# Mutating a minibinder against a GGDEF domain

The target is a GGDEF domain-containing protein from Vibrio: MSLNESMLSSNSHSALSGIYDPLTDLYNRNLFIQVSNALLRISIRQKMPVCIAMISLDRFDEMESSETDIVVKASANLLKQVTRDSDVLSHFDKDKFALLLYNCNHQSSKMVADRIHHQIQDHIEFHNQPVSISIGLAEFDNSLSERLENLSDQLVEDALHAMTHYH

The starting binder has 74 residues: DSEEQFEQMKAIKKIFEKVEDNIDKEDFGEYGAGENNEEFAKEIKKYIALTKNKIELYEETGDEEVLKKFKELF

Modelled complex:
Amino acid sequence: MSLNESMLSSNSHSALSGIYDPLTDLYNRNLFIQVSNALLRISIRQKMPVCIAMISLDRFDEMESSETDIVVKASANLLKQVTRDSDVLSHFDKDKFALLLYNCNHQSSKMVADRIHHQIQDHIEFHNQPVSISIGLAEFDNSLSERLENLSDQLVEDALHAMTHYH
Amino acid sequence: DSEEQFEQMKAIKKIFEKVEDNIDKEDFGEYGAGENNEEFAKEIKKYIALTKNKIELYEETGDEEVLKKFKELF
Repeated sequence: MSLNESMLSSNSHSALSGIYDPLTDLYNRNLFIQVSNALLRISIRQKMPVCIAMISLDRFDEMESSETDIVVKASANLLKQVTRDSDVLSHFDKDKFALLLYNCNHQSSKMVADRIHHQIQDHIEFHNQPVSISIGLAEFDNSLSERLENLSDQLVEDALHAMTHYH
Repeated sequence: DSEEQFEQMKAIKKIFEKVEDNIDKEDFGEYGAGENNEEFAKEIKKYIALTKNKIELYEETGDEEVLKKFKELF
């Protein structure tokens, strides 16, 4: 096992697949959930506001697969540029990105969502049209018990329920 | 599996370090700086230190129980 550099490199690459999404190099869904759960427990203890933004590429199933990778990669790169290093950004699902905004109240999360919308509208196109997106925002209820499991899952579900189409 | 969990632990530490580094910077304030930034910074530093200790212990021992106990921190 791992008797040469080729095998070590292969093992390291496999281990990184548990962290990063290979298409976008953003965090994957699993790592996002783990980090978010940790930060949400700190939010409860310190009453630090936290929001999530779920960002969905509209009509993703109507795009050809050879073209979806291009749009997803471009969107991921743009999201990295317009979010802070301390924000937690992931490629959460085929058509969805998740963004955890710690120390961010609901009003501030709206400002972030508007900035994301404008940036994607201005820079990401598919068939000569701006890519259409939907964004759902949810502010974490930091009055919850930190003994609750799956804090991140509930917050994601709340954001998905709040999702609205942007033009 | 164990190698994946170890890499996840190191990635989580880096994320916490980015969070800590940004608590007192100008960019942090636009998101509505929390009223408990000092206590938040202390909590983040605590988790960074705990995670660093788990990383070092795993590097020294290879003990998979270290990885299991890390997940219990959350």

The binder's first helix lies along a largely nonpolar surface that includes target I19, Y27, L31, V35, A38 and L39. The following loop reaches target R84, D87 and N103, the second helix meets target I42, R45, M48 and Y102, and the last residue rests by target A38 and R41.

All structures and binding outcomes here are computed, not measured. Each trial mutates the reference, the best binder so far, and is compared with it.

## Trial 1: Q8H+Y31W

Binder Q8, in the first helix, hydrogen-bonds to target G18's backbone and touches L31. Binder Y31, in the loop, nestles among target R84, L101, C104 and V112 and hydrogen-bonds to D87.

Predicted binding is about the same, so neither mutation is kept. H8 preserves the backbone bond and adds one to target Q34, while W31 leaves the tyrosine's site and only grazes target N103 and N105. A gain may be offsetting a loss.

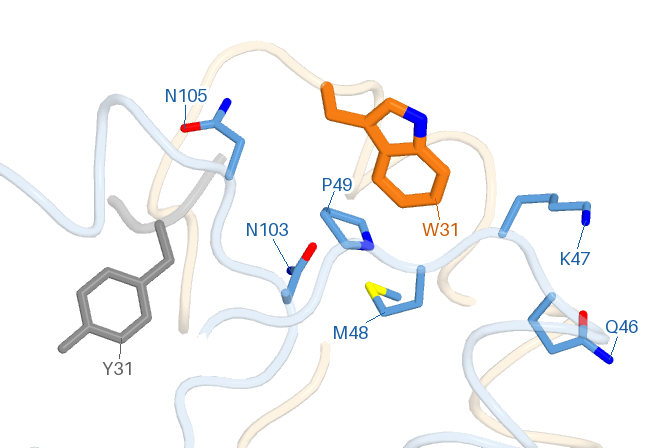
Y31W near target P49, N103 and N105, with the old binder overlaid on the new pose; old side chains are gray, new ones orange and target residues blue. Dashes in these pictures mark polar contacts in a single prediction; the text counts only contacts that most of the models share.

## Trial 2: Q5L

Binder Q5, in the first helix, has no lasting target contact. With leucine, the design is predicted to bind about as well and is set aside. L5 also misses the target, leaving its nonpolar side chain no partner there.

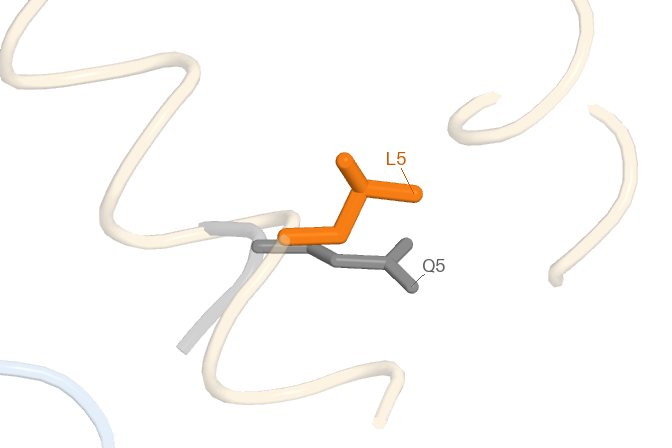
Q5L, with no target residue close enough to draw.

## Trial 3: E3Q+E4D

Near the start of the binder's first helix, E3 touches target A15, and E4 touches target A15 and G18. The prediction hardly moves, and the reference stands. Both replacements lose contact, suggesting that this tip contributes little.

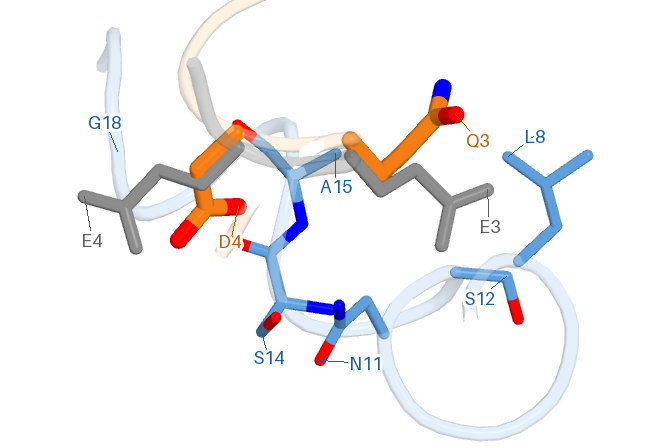
E3Q+E4D near target A15 and G18.

## Trial 4: E7F+F16Y

In the binder's first helix, E7 brushes target A15 and I19, while F16 sits against target A38 and L39.

The pair is predicted to bind worse and is dropped. F7 rests on target A15, and Y16 keeps the phenylalanine's partners. Its hydroxyl may be unwelcome on that nonpolar patch, but F7 could also be responsible.

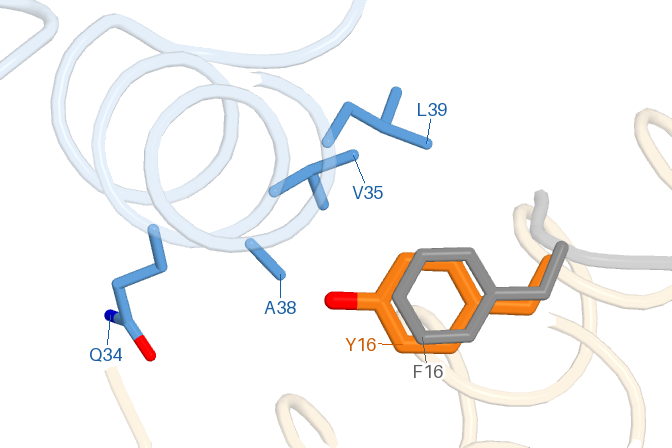
F16Y beside target V35, A38 and L39.

## Trial 5: E3Y+K71S

Binder E3 touches target A15, and K71, in the third helix, grazes target Q34. Predicted binding stays level, and the pair is not retained. Neither new residue holds a target contact, so both positions seem peripheral.

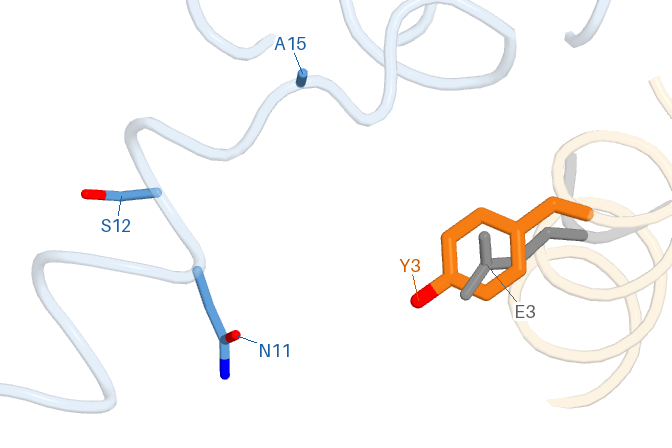
E3Y near target N11, S12 and A15.

## Trial 6: E4K+F16N+F40L

Binder E4 touches target A15 and G18, and F16 covers target A38 and L39. Binder F40, in the second helix, lies against target I42, M48 and Y102.

This design is predicted to bind worse and is discarded. K4 retains target G18, L40 meets target Q46 and M48, and N16 scarcely reaches target L39. Losing nonpolar cover at position 16 is a plausible cause, though not an isolated one.

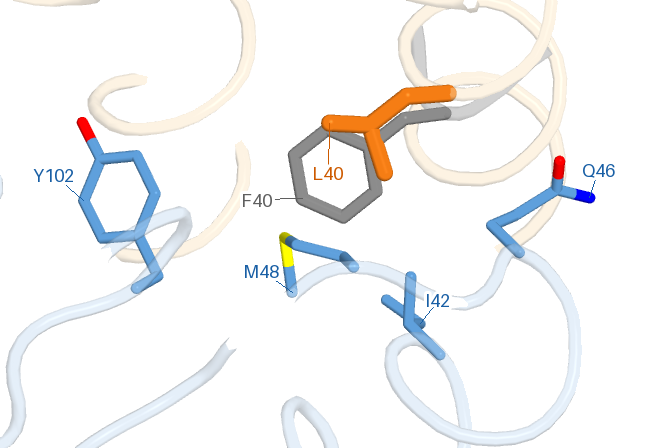
F40L among target I42, Q46, M48 and Y102.

## Trial 7: F40H

Binder F40, with its contacts to target I42, M48 and Y102, now changes alone. The histidine variant is predicted to bind better and becomes the reference.

H40 lies against target Q46 and M48. Binder E43 gains a hydrogen bond to target Q46, and binder E30 a salt bridge to target R115. A smaller, polar ring may suit the glutamine's surroundings. L40 had the same partners in a poorer design, however, so proximity alone does not explain the gain.

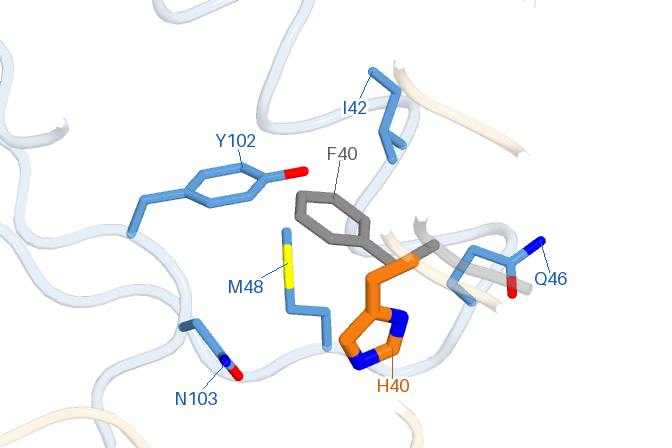
F40H among target I42, Q46, M48 and Y102.

## Trial 8: E39T

Binder E39, in the second helix, only skims target Q46. Threonine leaves predicted binding essentially unchanged and is not adopted. It skims the same residue, so the charge here appears dispensable.

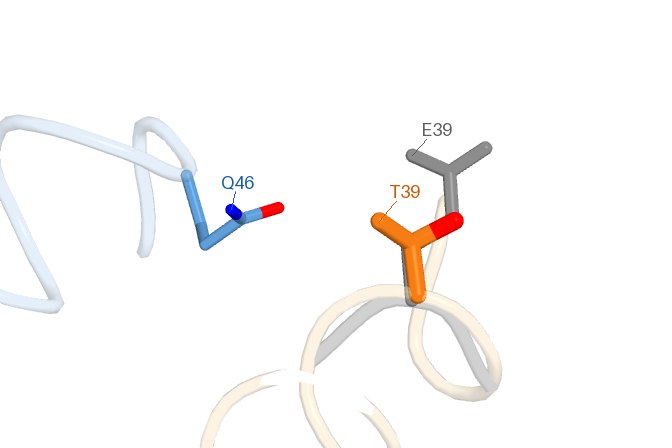
E39T near target Q46.

## Trial 9: E3V

Binder E3 still rests on target A15. The mutant is predicted to bind much like the reference, which stays. V3 makes only glancing contact with that alanine, again suggesting that little depends on this position.

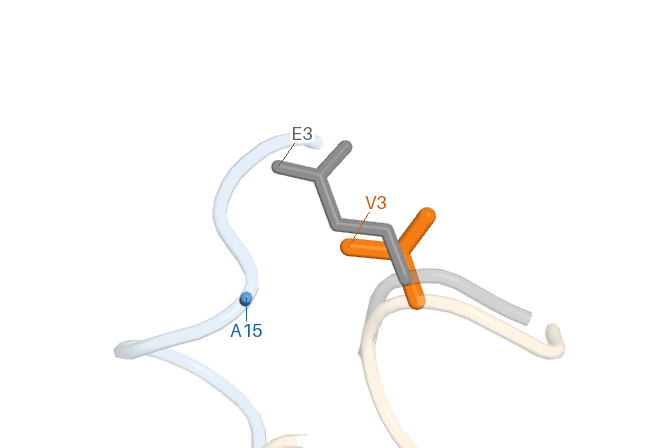
E3V beside target A15.

## Trial 10: Y31I

In this reference, the binder's loop residue Y31 touches target R84, D87 and V112. Predicted binding is similar with isoleucine, which is not kept.

I31 moves to target M111, and binder E30 loses its salt bridge to target R115. As with tryptophan, leaving the tyrosine's site carries no evident cost, perhaps because the loop can settle elsewhere.

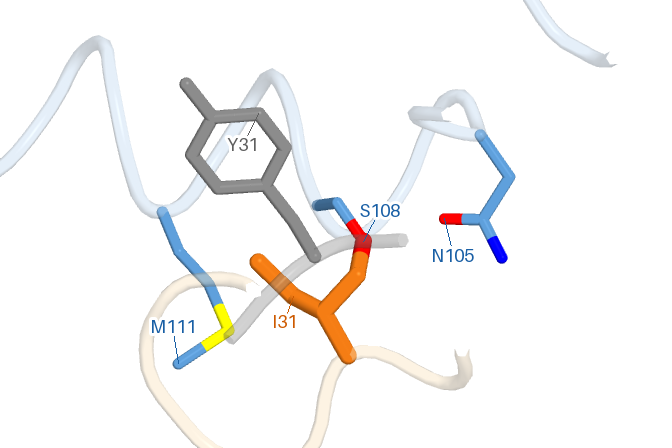
Y31I near target N105, S108 and M111, with the old binder overlaid on the new pose.

## Trial 11: F28L+F74M

The binder's loop residue F28 touches target R84 and N103. Its terminal F74 lies on target A38 and hydrogen-bonds through its backbone to target R41.

The prediction is little changed, so the reference holds. L28 only brushes its former partners, while M74 preserves the terminal contacts. Neither ring seems essential.

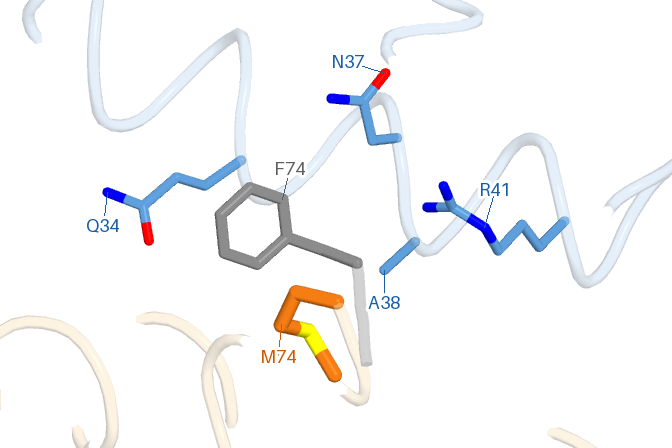
F74M near target Q34, A38 and R41.

## Trial 12: G34V+N36Q+Y47F

In the binder's loop, G34 grazes target N103 and N36 has no stable contact. Binder Y47, in the second helix, touches target I42.

Together these mutations are predicted to bind better, and all enter the reference. V34 rests on target P49, Q36 and F47 lack steady contacts, and binder H40 now touches and hydrogen-bonds to target Y102. Valine adds nonpolar surface and may restrain the loop, but its share of the gain is unknown.

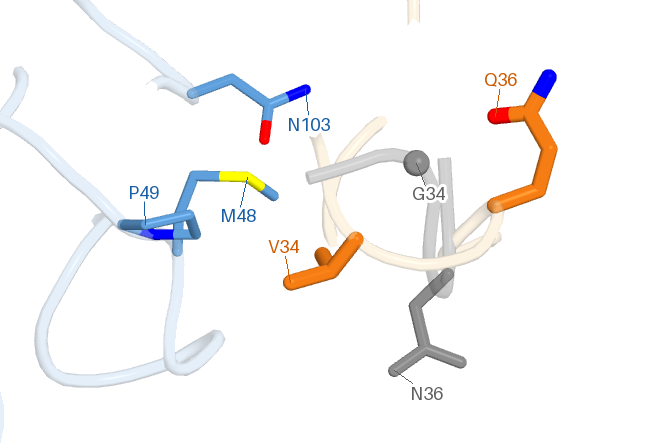
G34V+N36Q near target M48, P49 and N103, with the old binder overlaid on the new pose.

## Trial 13: F16W+Y31D

Binder F16 now spans target V35, A38, L39 and I42. Binder Y31 hydrogen-bonds to target R84, D87 and S108 and lies against L101, C104 and V112.

The design is predicted to bind far worse and is rejected. W16 keeps only target A38 and L39, D31 loses contact, and the bond from binder H40 to target Y102 disappears. Tryptophan may be too bulky, or aspartate may be disfavored near target D87 and its nonpolar neighbors. Losing the tyrosine's contacts is an incomplete explanation, since Y31I did so without penalty.

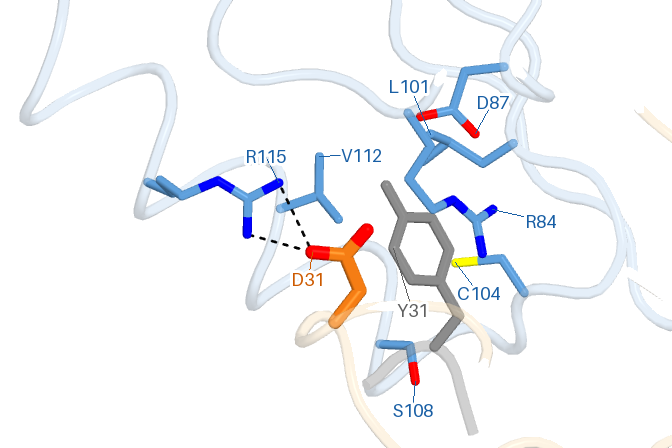
Y31D near target R84, D87, L101 and V112.

## Trial 14: A11L+I12V

In the binder's first helix, A11 faces target I19, and I12 touches target L31 and V35. Predicted binding is worse, so both original residues stay.

L11 reaches target Y20, Y27 and L31, but V12 hardly meets target V35, and binder Q8 loses its bond to target G18. The larger residue may displace the helix, or the smaller may leave a gap.

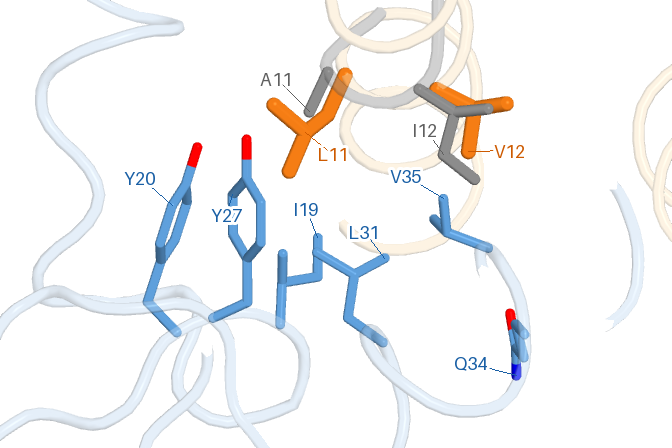
A11L+I12V facing target I19, Y27, L31 and V35.

## Trial 15: E43L+F74Y

Binder E43, in the second helix, touches target R45 and Q46, forming a salt bridge with the arginine. Binder F74 touches target Q34 and A38, its backbone bonded to R41.

This combination is predicted to bind worse and is left behind. Y74 maintains the terminal contacts. L43 keeps its neighbors but cannot pair with a positive charge, making the lost salt bridge the likelier cause.

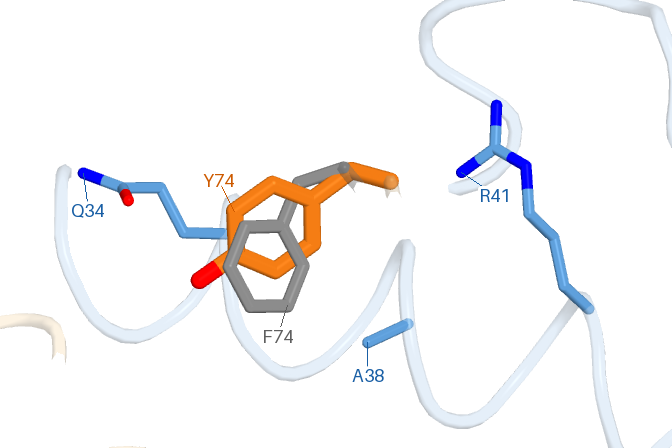
F74Y beside target Q34, A38 and R41.

## Trial 16: V19I

Binder V19, in the first helix, leans on target Y102. Isoleucine is predicted to bind comparably and is not carried forward. It also reaches target S86, but binder I12 loses target V35 and binder F16 loses target I42, possibly canceling any benefit.

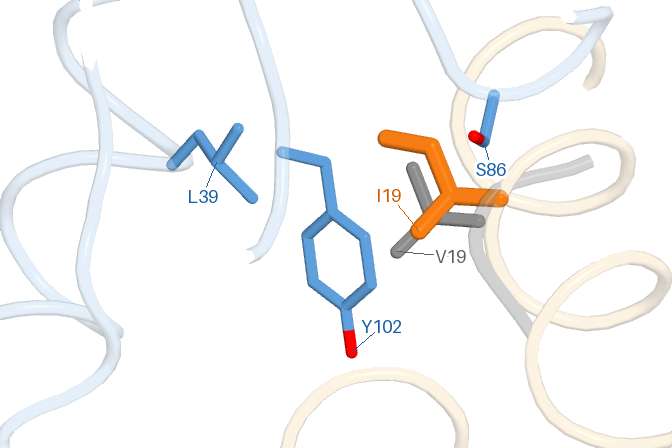
V19I near target L39, S86 and Y102.

## Trial 17: L73E+F74Y

Binder L73, ending the third helix, brushes target R41, while F74 touches target Q34 and A38 and bonds to R41. Predicted binding holds steady, and the reference remains.

E73 forms no lasting contact, despite the nearby arginine. Y74 adds a hydrogen bond to target Q34. Its tolerance here further implicates E43L in trial 15.

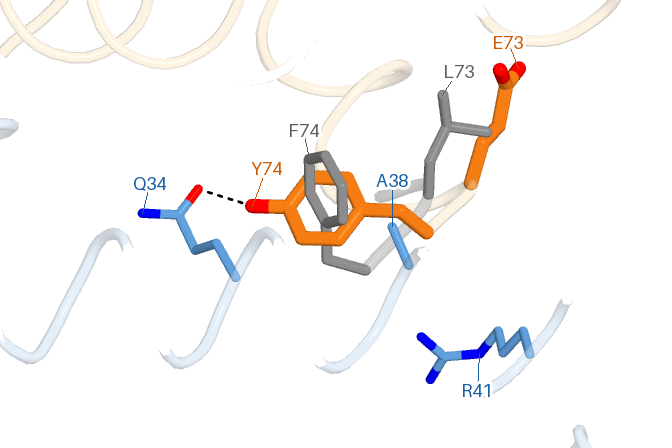
L73E+F74Y near target Q34, A38 and R41.

## Trial 18: N22D+F74L

Binder N22, late in the first helix, touches target S86. Binder F74 has its contacts with target Q34, A38 and R41.

The pair is predicted to bind better and becomes the reference. D22 hydrogen-bonds to target S86, and L74 keeps target Q34 and the backbone bond to R41 while releasing A38. A carboxylate is a good acceptor for serine's hydroxyl, which may explain the gain, though neither mutation is tested alone.

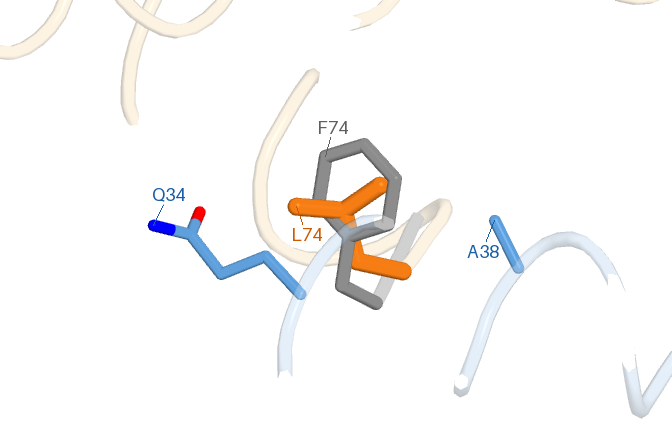
F74L near target Q34 and A38.

## The resulting design

The best design carries N22D+G34V+N36Q+F40H+Y47F+F74L and is predicted to bind far better than the start, with a confidently modelled interface: DSEEQFEQMKAIKKIFEKVEDDIDKEDFGEYGAVEQNEEHAKEIKKFIALTKNKIELYEETGDEEVLKKFKELL

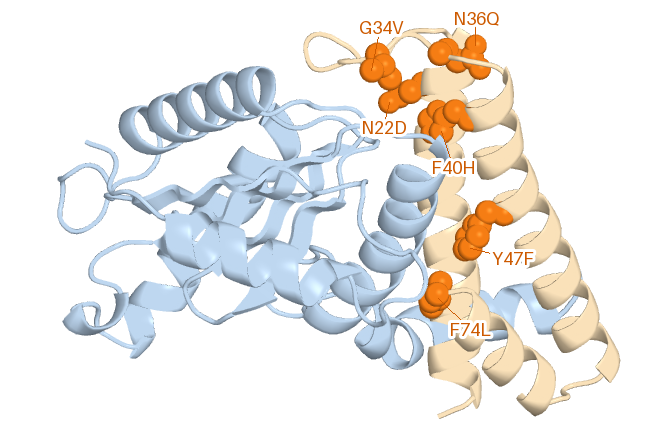
The final complex, with the target pale blue, the binder pale orange and changed side chains as orange spheres.

## What this target wants from a binder

The predictions favor a closely fitted nonpolar first helix: binder A11, I12, I15 and F16 over target I19, Y27, L31, V35, A38 and L39, with binder V19 on target Y102. Every design replacing F16 fares worse, as does A11L+I12V, although these changes always come in combination.

Around that core, they favor matched polar groups. Histidine at binder position 40, beside target Q46 and Y102, is the only improvement isolated to one mutation. An acid at position 43 pairs with target R45, and aspartate at 22 with target S86. Valine at binder position 34, against target P49, also belongs to an improved design.

Binder positions 3, 5 and 39 appear permissive. Position 74 accepts several sizable side chains while its backbone holds target R41, and position 31 tolerates other large, uncharged residues. The predictions argue against polar or bulkier residues at 16, removing the charge at 43 and, more tentatively, placing an acid at 31.